Interviewer: The target is the ribosomal subunit interface protein from Candidatus Doudnabacteria: MNITIKTTNFKLTNAIREYVENKLKSLYRHSGKLQIARIELEFLETKHTGEKYRAEATVDAPHAVYRAESTMTDLYASIDTLIPKIVTQIEKNKEKSVSKNRKAQRELKAQQ

The starting nanobody, numbered sequentially along its chain, is: EVQLVESGGGLVQAGGSLRLSCVASGITHNFNHAAWYRQPPGNERDWVATIRGDTTIYADSVKGRFTVSRDNAKNTLYLQMNSLEPEDTATYYCWDFDLLIWGQGTLVTVSS

A model of the two together, with the target as the first chain:
């Protein structure tokens, strides 16, 4: 899986890069077909909301794109929250694919 | 196959308390990096609290009322919920960042 990381309004350190890469590589437990992950991390500061970090992931697979976004006061918490959201989408897509294949097989059978 | 199993949900009056538990079936597991989420009826799953090593962090809506903890002797993750409000009504899920799996959920209903 190729991982690209873009940061806005703060520096991408080696520690942050390693953390993101390790968390995204762990997604292979749910799908070995993940190809590309694009990660955006943004530091947000306003007088009203204070300091927050936005994290967004876009993960490509052969027939699916999984997206997640989170904004929290802690950068690592924002990154962490992406993972269960992506896992949920991967697992839903697996269920959809199985159901679609069974329907196609039934329709092919019915034409014989 | 490893499953996360939540328990401790139920019906409680506003102002009351509940303690939720989460265990990993089939293995001995310490919840070193884990989280609680909740899904209110008709809504998406929202982050509640995370424990990572000795650090705990909470959503603003639950700070001061909820406490996430673990007991390594019992291999159990906990969520202590105090001063419950009707807005806390949801299905509560545990998530483990090392196992990368969701629990099946436990329903909490807070009546006014």
């Amino acid at each position: 899986m190729n991982i690209t990381i873009k940061t806005t309004n703060f520096k991408l350190t080696n520690a942050i890069r390693e953390y993101v890469e390790n968390k995204l590589k762990s997604l292979y437990r749910h799908s070995g077909k993940l190809q590309i992950a694009r990660i955006e991390l943004e530091f947000l500061e306003t007088k009203h909301t204070g300091e927050k970090y936005r994290a967004e992931a876009t993960v490509d697979a052969p027939h699916a794109v999984y997206r997640a976004e989170s904004t929290m006061t802690d950068l690592y918490a924002s990154i962490d929250t992406l993972i269960p959201k992506i896992v949920t989408q991967i697992e839903k897509n697996k269920e959809k694919s199985v159901s679609k294949n069974r329907k196609a097989q039934r329709e092919l059978k019915a034409q014989q | 196959e490893v499953q996360l199993v939540e328990s401790g949900g139920g019906l409680v009056q506003a102002g009351g308390s509940l303690r939720l538990s989460c265990v990993a079936s089939g293995i001995t597991h310490n919840f070193n990096h884990a989280a609680w989420y909740r899904q209110p009826p008709g809504n998406e799953r929202d982050w509640v609290a995370t424990i990572r090593g000795d650090t705990t962090i909470y959503a603003d809506s639950v700070k001061g009322r909820f406490t996430v903890s673990r007991d390594n002797a019992k291999n159990t993750l906990y969520l202590q919920m105090n001063s419950l409000e009707p807005e806390d009504t949801a299905t509560y899920y545990c998530w483990d960042f090392d196992l990368l799996i969701w629990g099946q959920g436990t329903l909490v209903t807070v009546s006014s």

Designer: All structures and binding effects here are computed, not measured.

Interviewer: Rank H29S with L99I against the starting sequence: which binds more strongly?

Designer: The starting sequence is predicted to, so it remains the parent sequence. Binder His29 in CDR1 has no lasting contact, and Leu99 in CDR3 only grazes target Arg29. The mutant has no reliable pose, which such sparse contacts don't explain.

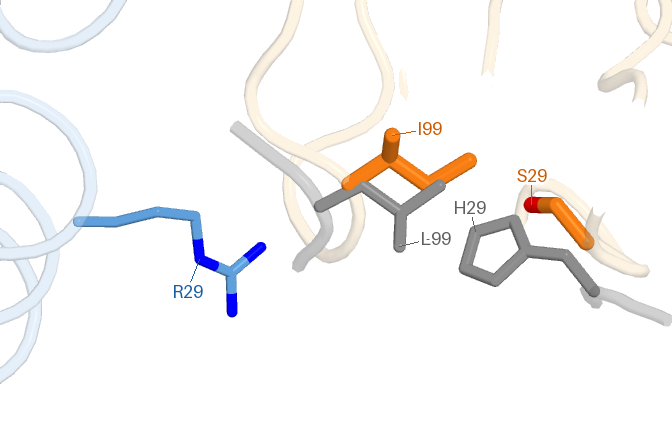
L99I and H29S with target Arg29; in close-ups, old side chains are gray, new ones orange and target residues blue. Throughout, dashed lines are the polar contacts of just the one model drawn; a bond that most other predictions lack is treated as absent in the text.

Interviewer: Does H29S with I57R reduce affinity?

Designer: No, predicted affinity rises, and both swaps carry forward. In CDR2, Ile57 rested against target Ala77, while Arg57 hydrogen-bonds to target Thr73, in a loop. A long polar side chain plausibly suits that spot, though the swaps aren't separated. Ser29 makes no stable contact. Binder Arg52 also settles against target Tyr19, while binder Leu100 loses its backbone hydrogen bond to target His30.

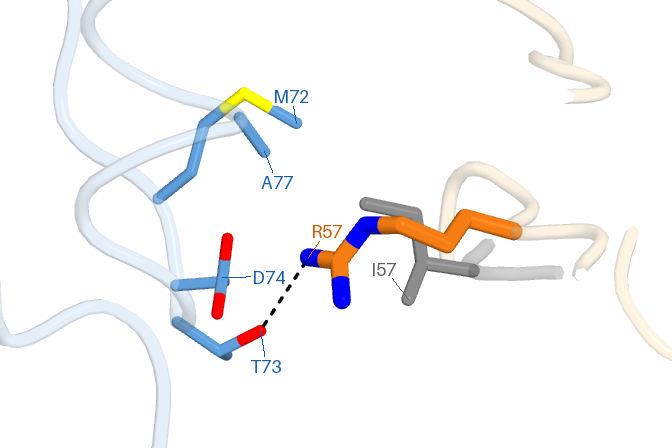
I57R with target Met72, Thr73, Asp74 and Ala77.

Interviewer: What's the likely effect of R57T with F97W?

Designer: Likely a large loss in binding, with no dependable pose. Threonine may be too short to reach target Thr73, and tryptophan may crowd the spot where CDR3's Phe97 lies against target Asp80 and Pro84.

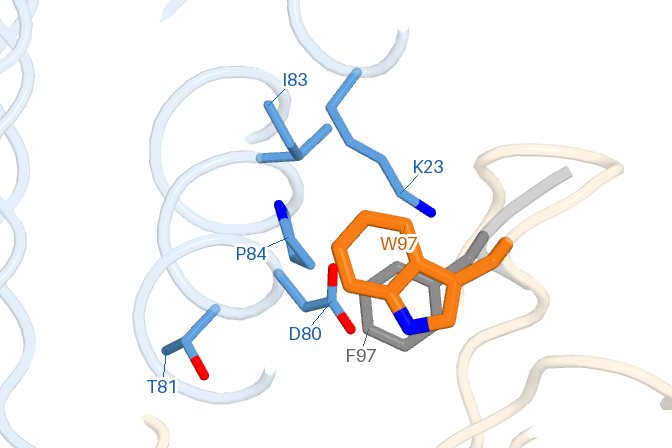
F97W with target Asp80, Ile83 and Pro84.

Interviewer: Which binds more strongly, the parent sequence or R52D, R57T and F97Y together?

Designer: The parent sequence, by a wide predicted margin. The mutant's placement is uncertain. It replaces the arginines that hydrogen-bond to target Tyr19 and Thr73, and the added negative charge may suit this acidic region poorly.

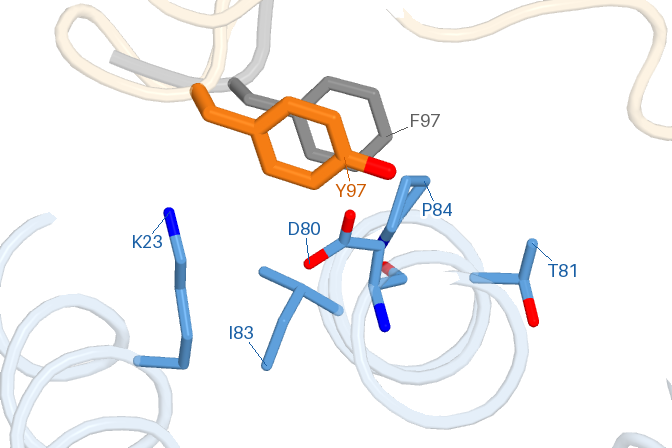
F97Y with target Lys23, Asp80 and Pro84.

Interviewer: Does F31G with R52G lower affinity?

Designer: No, it is predicted to raise it, giving a new parent sequence. Binder position 31 has no persistent contact either way, and Gly52 gives up the arginine's contacts with target Tyr19. However, binder Arg57 gains a salt bridge to target Asp80, alongside one to Asp74. Removing bulk may let it settle between those acids.

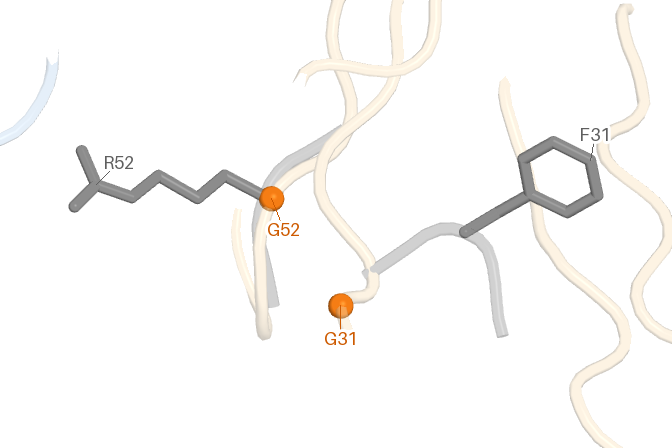
R52G and F31G, with the old binder laid onto the new pose.

Interviewer: What should we expect from T28S, G31F and R57T?

Designer: Probably much weaker binding, and no reliable pose. Binder positions 28 and 31 have no regular contact, so I suspect R57T. Threonine cannot reproduce arginine's salt bridges, and offers less surface to target Tyr76.

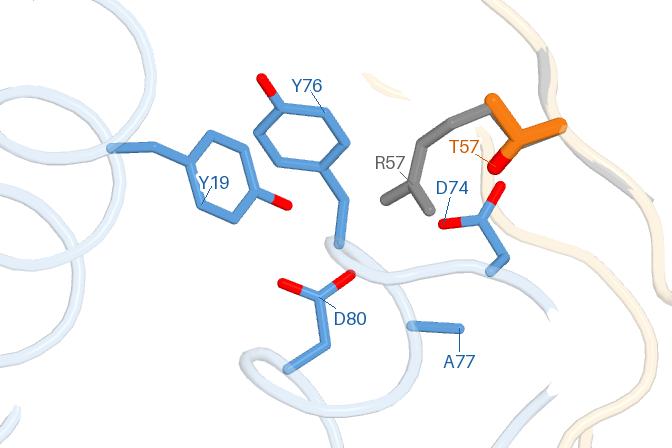
R57T on the earlier pose, with target Asp74, Tyr76 and Asp80.

Interviewer: How does R57M with L100E rank against the parent sequence?

Designer: The parent sequence appears far stronger, and the mutant has no settled position. Methionine is long but lacks the charge to pair with the target's aspartates. Glutamate brings charge to where CDR3's Leu100 nestles against target His30 and nonpolar Val87. Either could hurt.

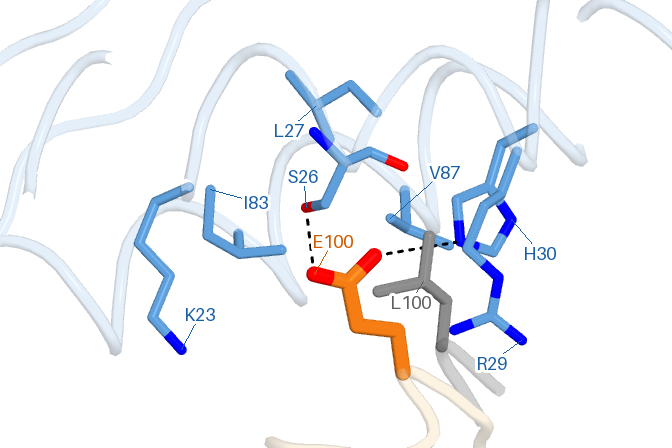
L100E with target Leu27, His30 and Val87.

Interviewer: Does H33Y with L100Y reduce affinity?

Designer: Yes, sharply, in the prediction. His33 in CDR1 hydrogen-bonds to target Lys23, and Leu100 fits against the target's helices. Tyrosine is larger than either and may not fit, though no trustworthy pose is available to show it.

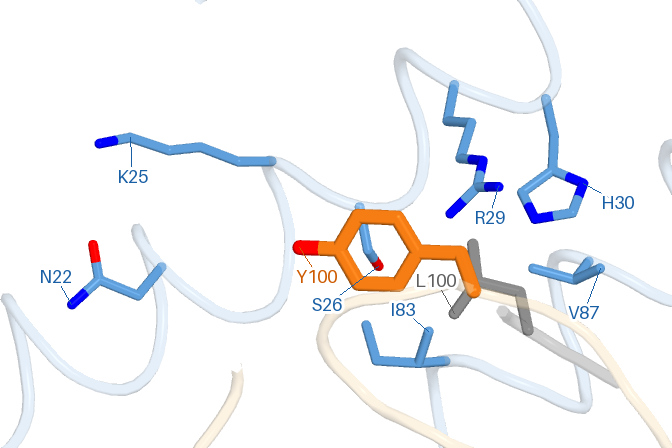
L100Y with target Ser26, His30 and Val87.

Interviewer: What's the likely effect of R57K, W95P and F97L?

Designer: Likely a steep loss, with the pose unresolved. Binder Trp95 covers target Ile83, Pro84 and Val87, a hydrophobic helical patch. Proline removes that broad ring and constrains the backbone, while leucine replaces the ring against target Asp80. Lysine keeps the charge at 57, but can't be judged separately.

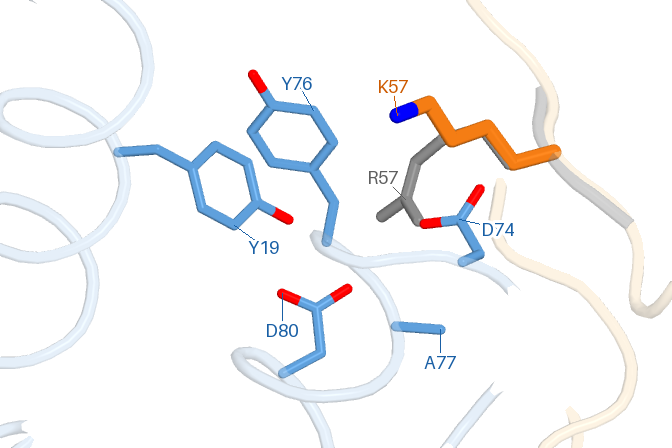
R57K on the earlier pose, with target Asp74, Tyr76 and Asp80.

Interviewer: Which binds better, R57L with F97A or the parent sequence?

Designer: The parent sequence is expected to bind far better. Leucine cannot form salt bridges, and alanine removes the ring lying against target Asp80. The mutant has no clear pose, perhaps because both sets of contacts go together.

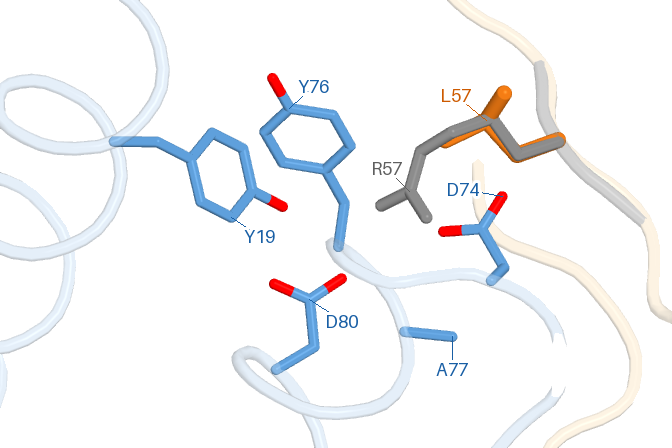
R57L on the earlier pose, with target Asp74, Tyr76 and Asp80.

Interviewer: Does H33Y with F97I weaken binding?

Designer: Yes, predicted binding falls greatly and the placement becomes unreliable, even with binder Arg57 intact. Tyrosine may disrupt the hydrogen bond to target Lys23, and branched isoleucine may cover target Asp80 less well than a flat ring.

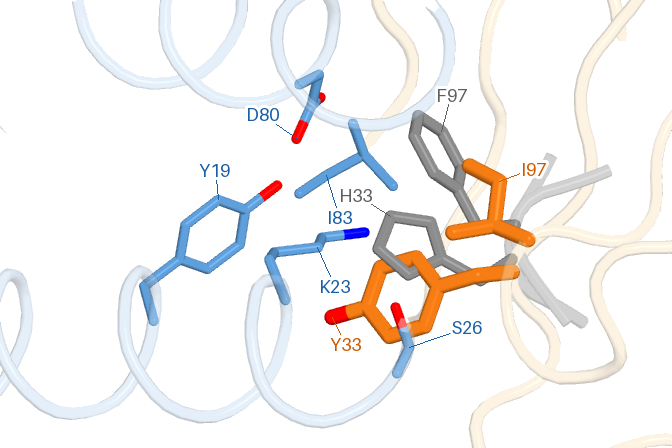
F97I and H33Y with target Lys23, Asp80 and Ile83.

Interviewer: What do H33E, W95L and F97R probably do?

Designer: They likely cause a large loss. Glutamate near target Lys23 and arginine near target Asp80 sound complementary, yet no convincing pose emerges. Shape may matter more than charge here, and leucine also offers the hydrophobic patch less surface than tryptophan.

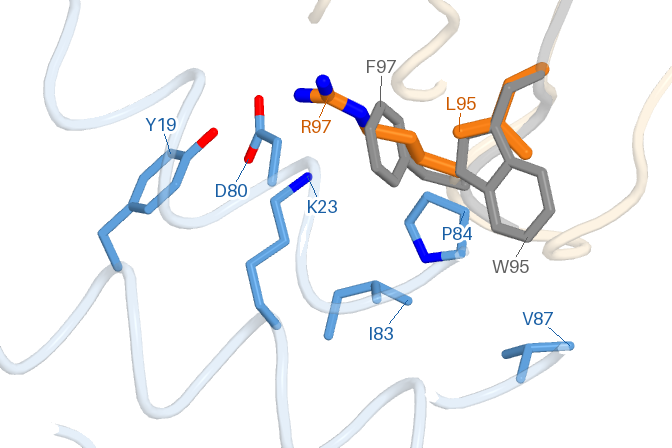
F97R and W95L on the earlier pose, with target Asp80, Pro84 and Val87.

Interviewer: Rank T28S, N32D and G52N together against the parent sequence.

Designer: The mutant appears stronger and becomes the parent sequence. Binder positions 28 and 32 lack stable contacts before and after, and Asn52 just brushes target Tyr19, which glycine did not. The gain may be indirect: binder His33 now leans on target Lys23 and hydrogen-bonds to Asp80, and framework Trp47 meets target Thr81. In exchange, binder Tyr37 leaves Thr81, and Arg57 loses its Asp80 salt bridge.

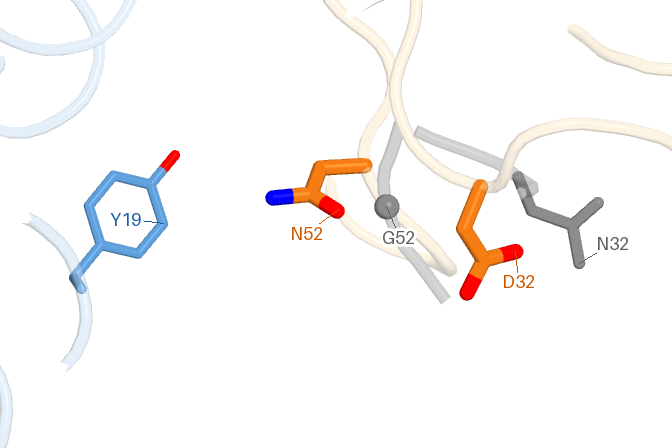
G52N and N32D with target Tyr19.

Interviewer: Do N52Q, F97Y and L100I reduce affinity?

Designer: No, predicted affinity stays about the same, so the parent sequence stands. The longer Gln52 hydrogen-bonds to target Tyr19 and rests against it. Tyr97 keeps phenylalanine's contacts with target Asp80 and Ile83, while Ile100 trades target Leu27 for Ser26, keeping His30 and Val87. Binder Arg57 regains its Asp80 bridge. These conservative swaps seem tolerated, but the added bonds bring no net gain.

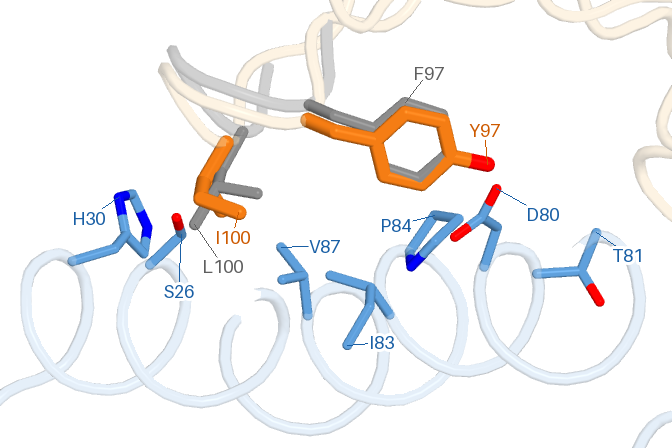
L100I and F97Y with target Ser26, His30, Asp80 and Ile83.

Interviewer: What's the likely effect of H33R, R57Q and L100F?

Designer: Likely a major loss, without a credible pose. Arginine replaces the histidine linking target Lys23 and Asp80, and could repel that lysine. Glutamine cannot keep the salt bridge to target Asp74, and phenylalanine may be too bulky beside target Leu27, His30 and Val87.

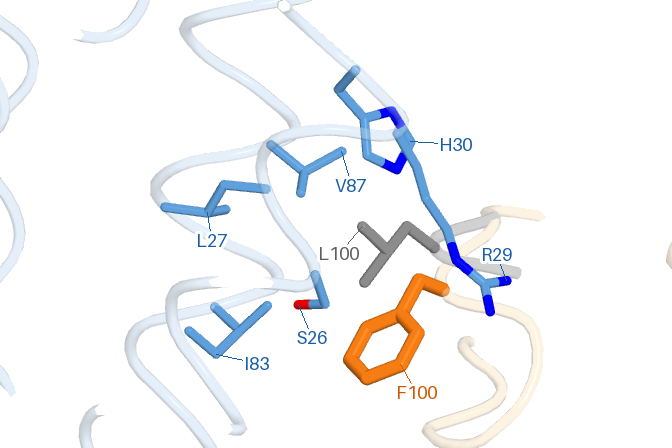
L100F with target Leu27, His30 and Val87.

Interviewer: Which is stronger, the parent sequence or R57Y, F97E and L100I together?

Designer: The parent sequence is predicted to bind more strongly. The mutant docks differently. Tyr57 leaves target Asp74 and Tyr76 for Tyr28 and Arg29. Glu97 lies against target Ser31 and Lys33, hydrogen-bonding to Ser31 and the Gly32 backbone, and Ile100 moves to target Ser97 and Val98. Losing a positive charge and adding a negative one plausibly disfavors the original acidic site.

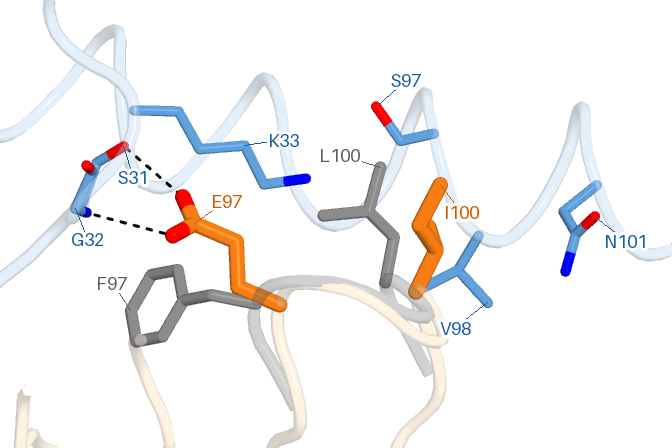
F97E and L100I with target Ser31, Lys33 and Val98, the old binder laid onto the new pose.

Interviewer: Do N52G, R57K and F97G lower affinity?

Designer: Yes, a large drop is predicted, and the pose is undetermined. Glycine at 52 served in an earlier parent, so I suspect the other swaps. Gly97 has no side chain to cover target Asp80 and Ile83, and lysine lacks arginine's flat, branched tip for engaging target Asp74 and Tyr76.

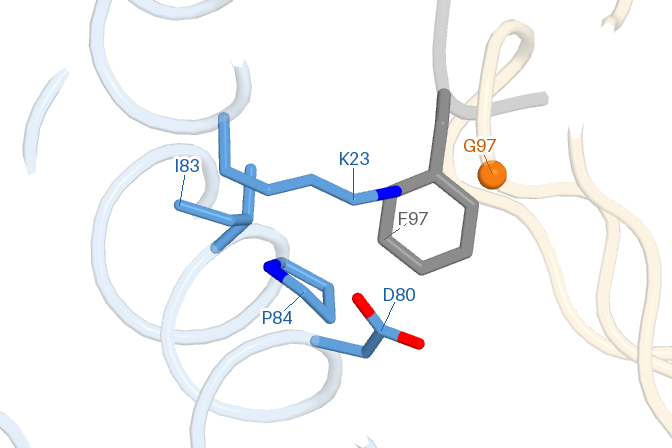
F97G with target Asp80, Ile83 and Pro84.

Interviewer: What's the likely effect of W95L with L100Y?

Designer: Likely a large loss. Leu95 keeps target Pro84 but loses Val87, while Tyr100 leaves target Leu27 and His30 for Ser26, Ile83, Pro84 and Val87. The binder shifts, perhaps as tyrosine fills space that tryptophan vacates. Binder Tyr37 gains target Met72 and Thr81, and binder Asp46 also meets Met72, but binder His33 loses its hold on target Lys23 and Asp80.

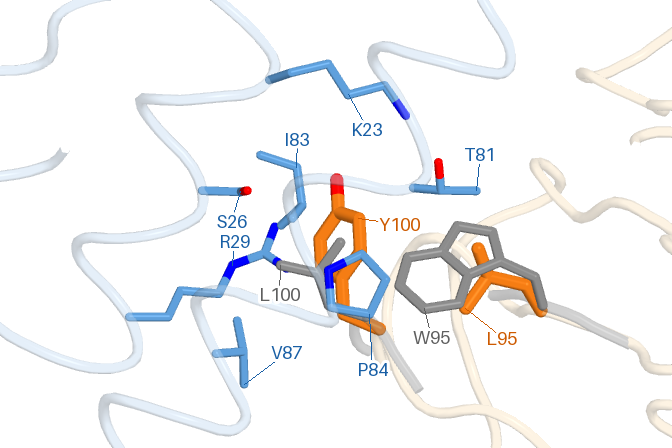
L100Y and W95L with target Ser26, Pro84 and Val87, the old binder laid onto the new pose.

Interviewer: Which design comes out best overall?

Designer: The one carrying T28S, H29S, F31G, N32D, R52N and I57R. It is predicted to bind far better than the start, with a confidently modelled interface: EVQLVESGGGLVQAGGSLRLSCVASGISSNGDHAAWYRQPPGNERDWVATINGDTTRYADSVKGRFTVSRDNAKNTLYLQMNSLEPEDTATYYCWDFDLLIWGQGTLVTVSS

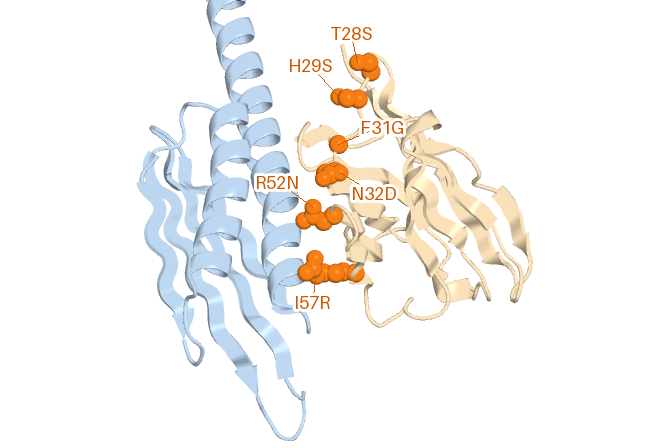
The final complex, with the target pale blue, the binder pale orange and side chains differing from the start as orange spheres.

Interviewer: What does this target want from a binder?

Designer: The predictions favor hydrophobic coverage of its helices, with well-placed polar partners alongside. Binder Arg57 pairs with target Asp74 and lies against Tyr76, while compact His33 hydrogen-bonds to target Lys23 and Asp80. Binder Trp95 covers target Pro84 and Val87, framework Trp102 adds to Pro84, and framework Trp47 covers target Met72, Ala77 and Thr81.

Binder position 97 suits phenylalanine or tyrosine against target Asp80 and Ile83. Position 100 suits leucine or isoleucine against target His30 and Val87. Position 52 is more permissive, accepting glycine, asparagine or glutamine.

The predictions argue against replacing Arg57 or His33, shrinking Trp95, removing the ring at 97, or putting a charge or an aromatic ring at 100. Because every mutant combines swaps, these preferences are inferred from recurring patterns.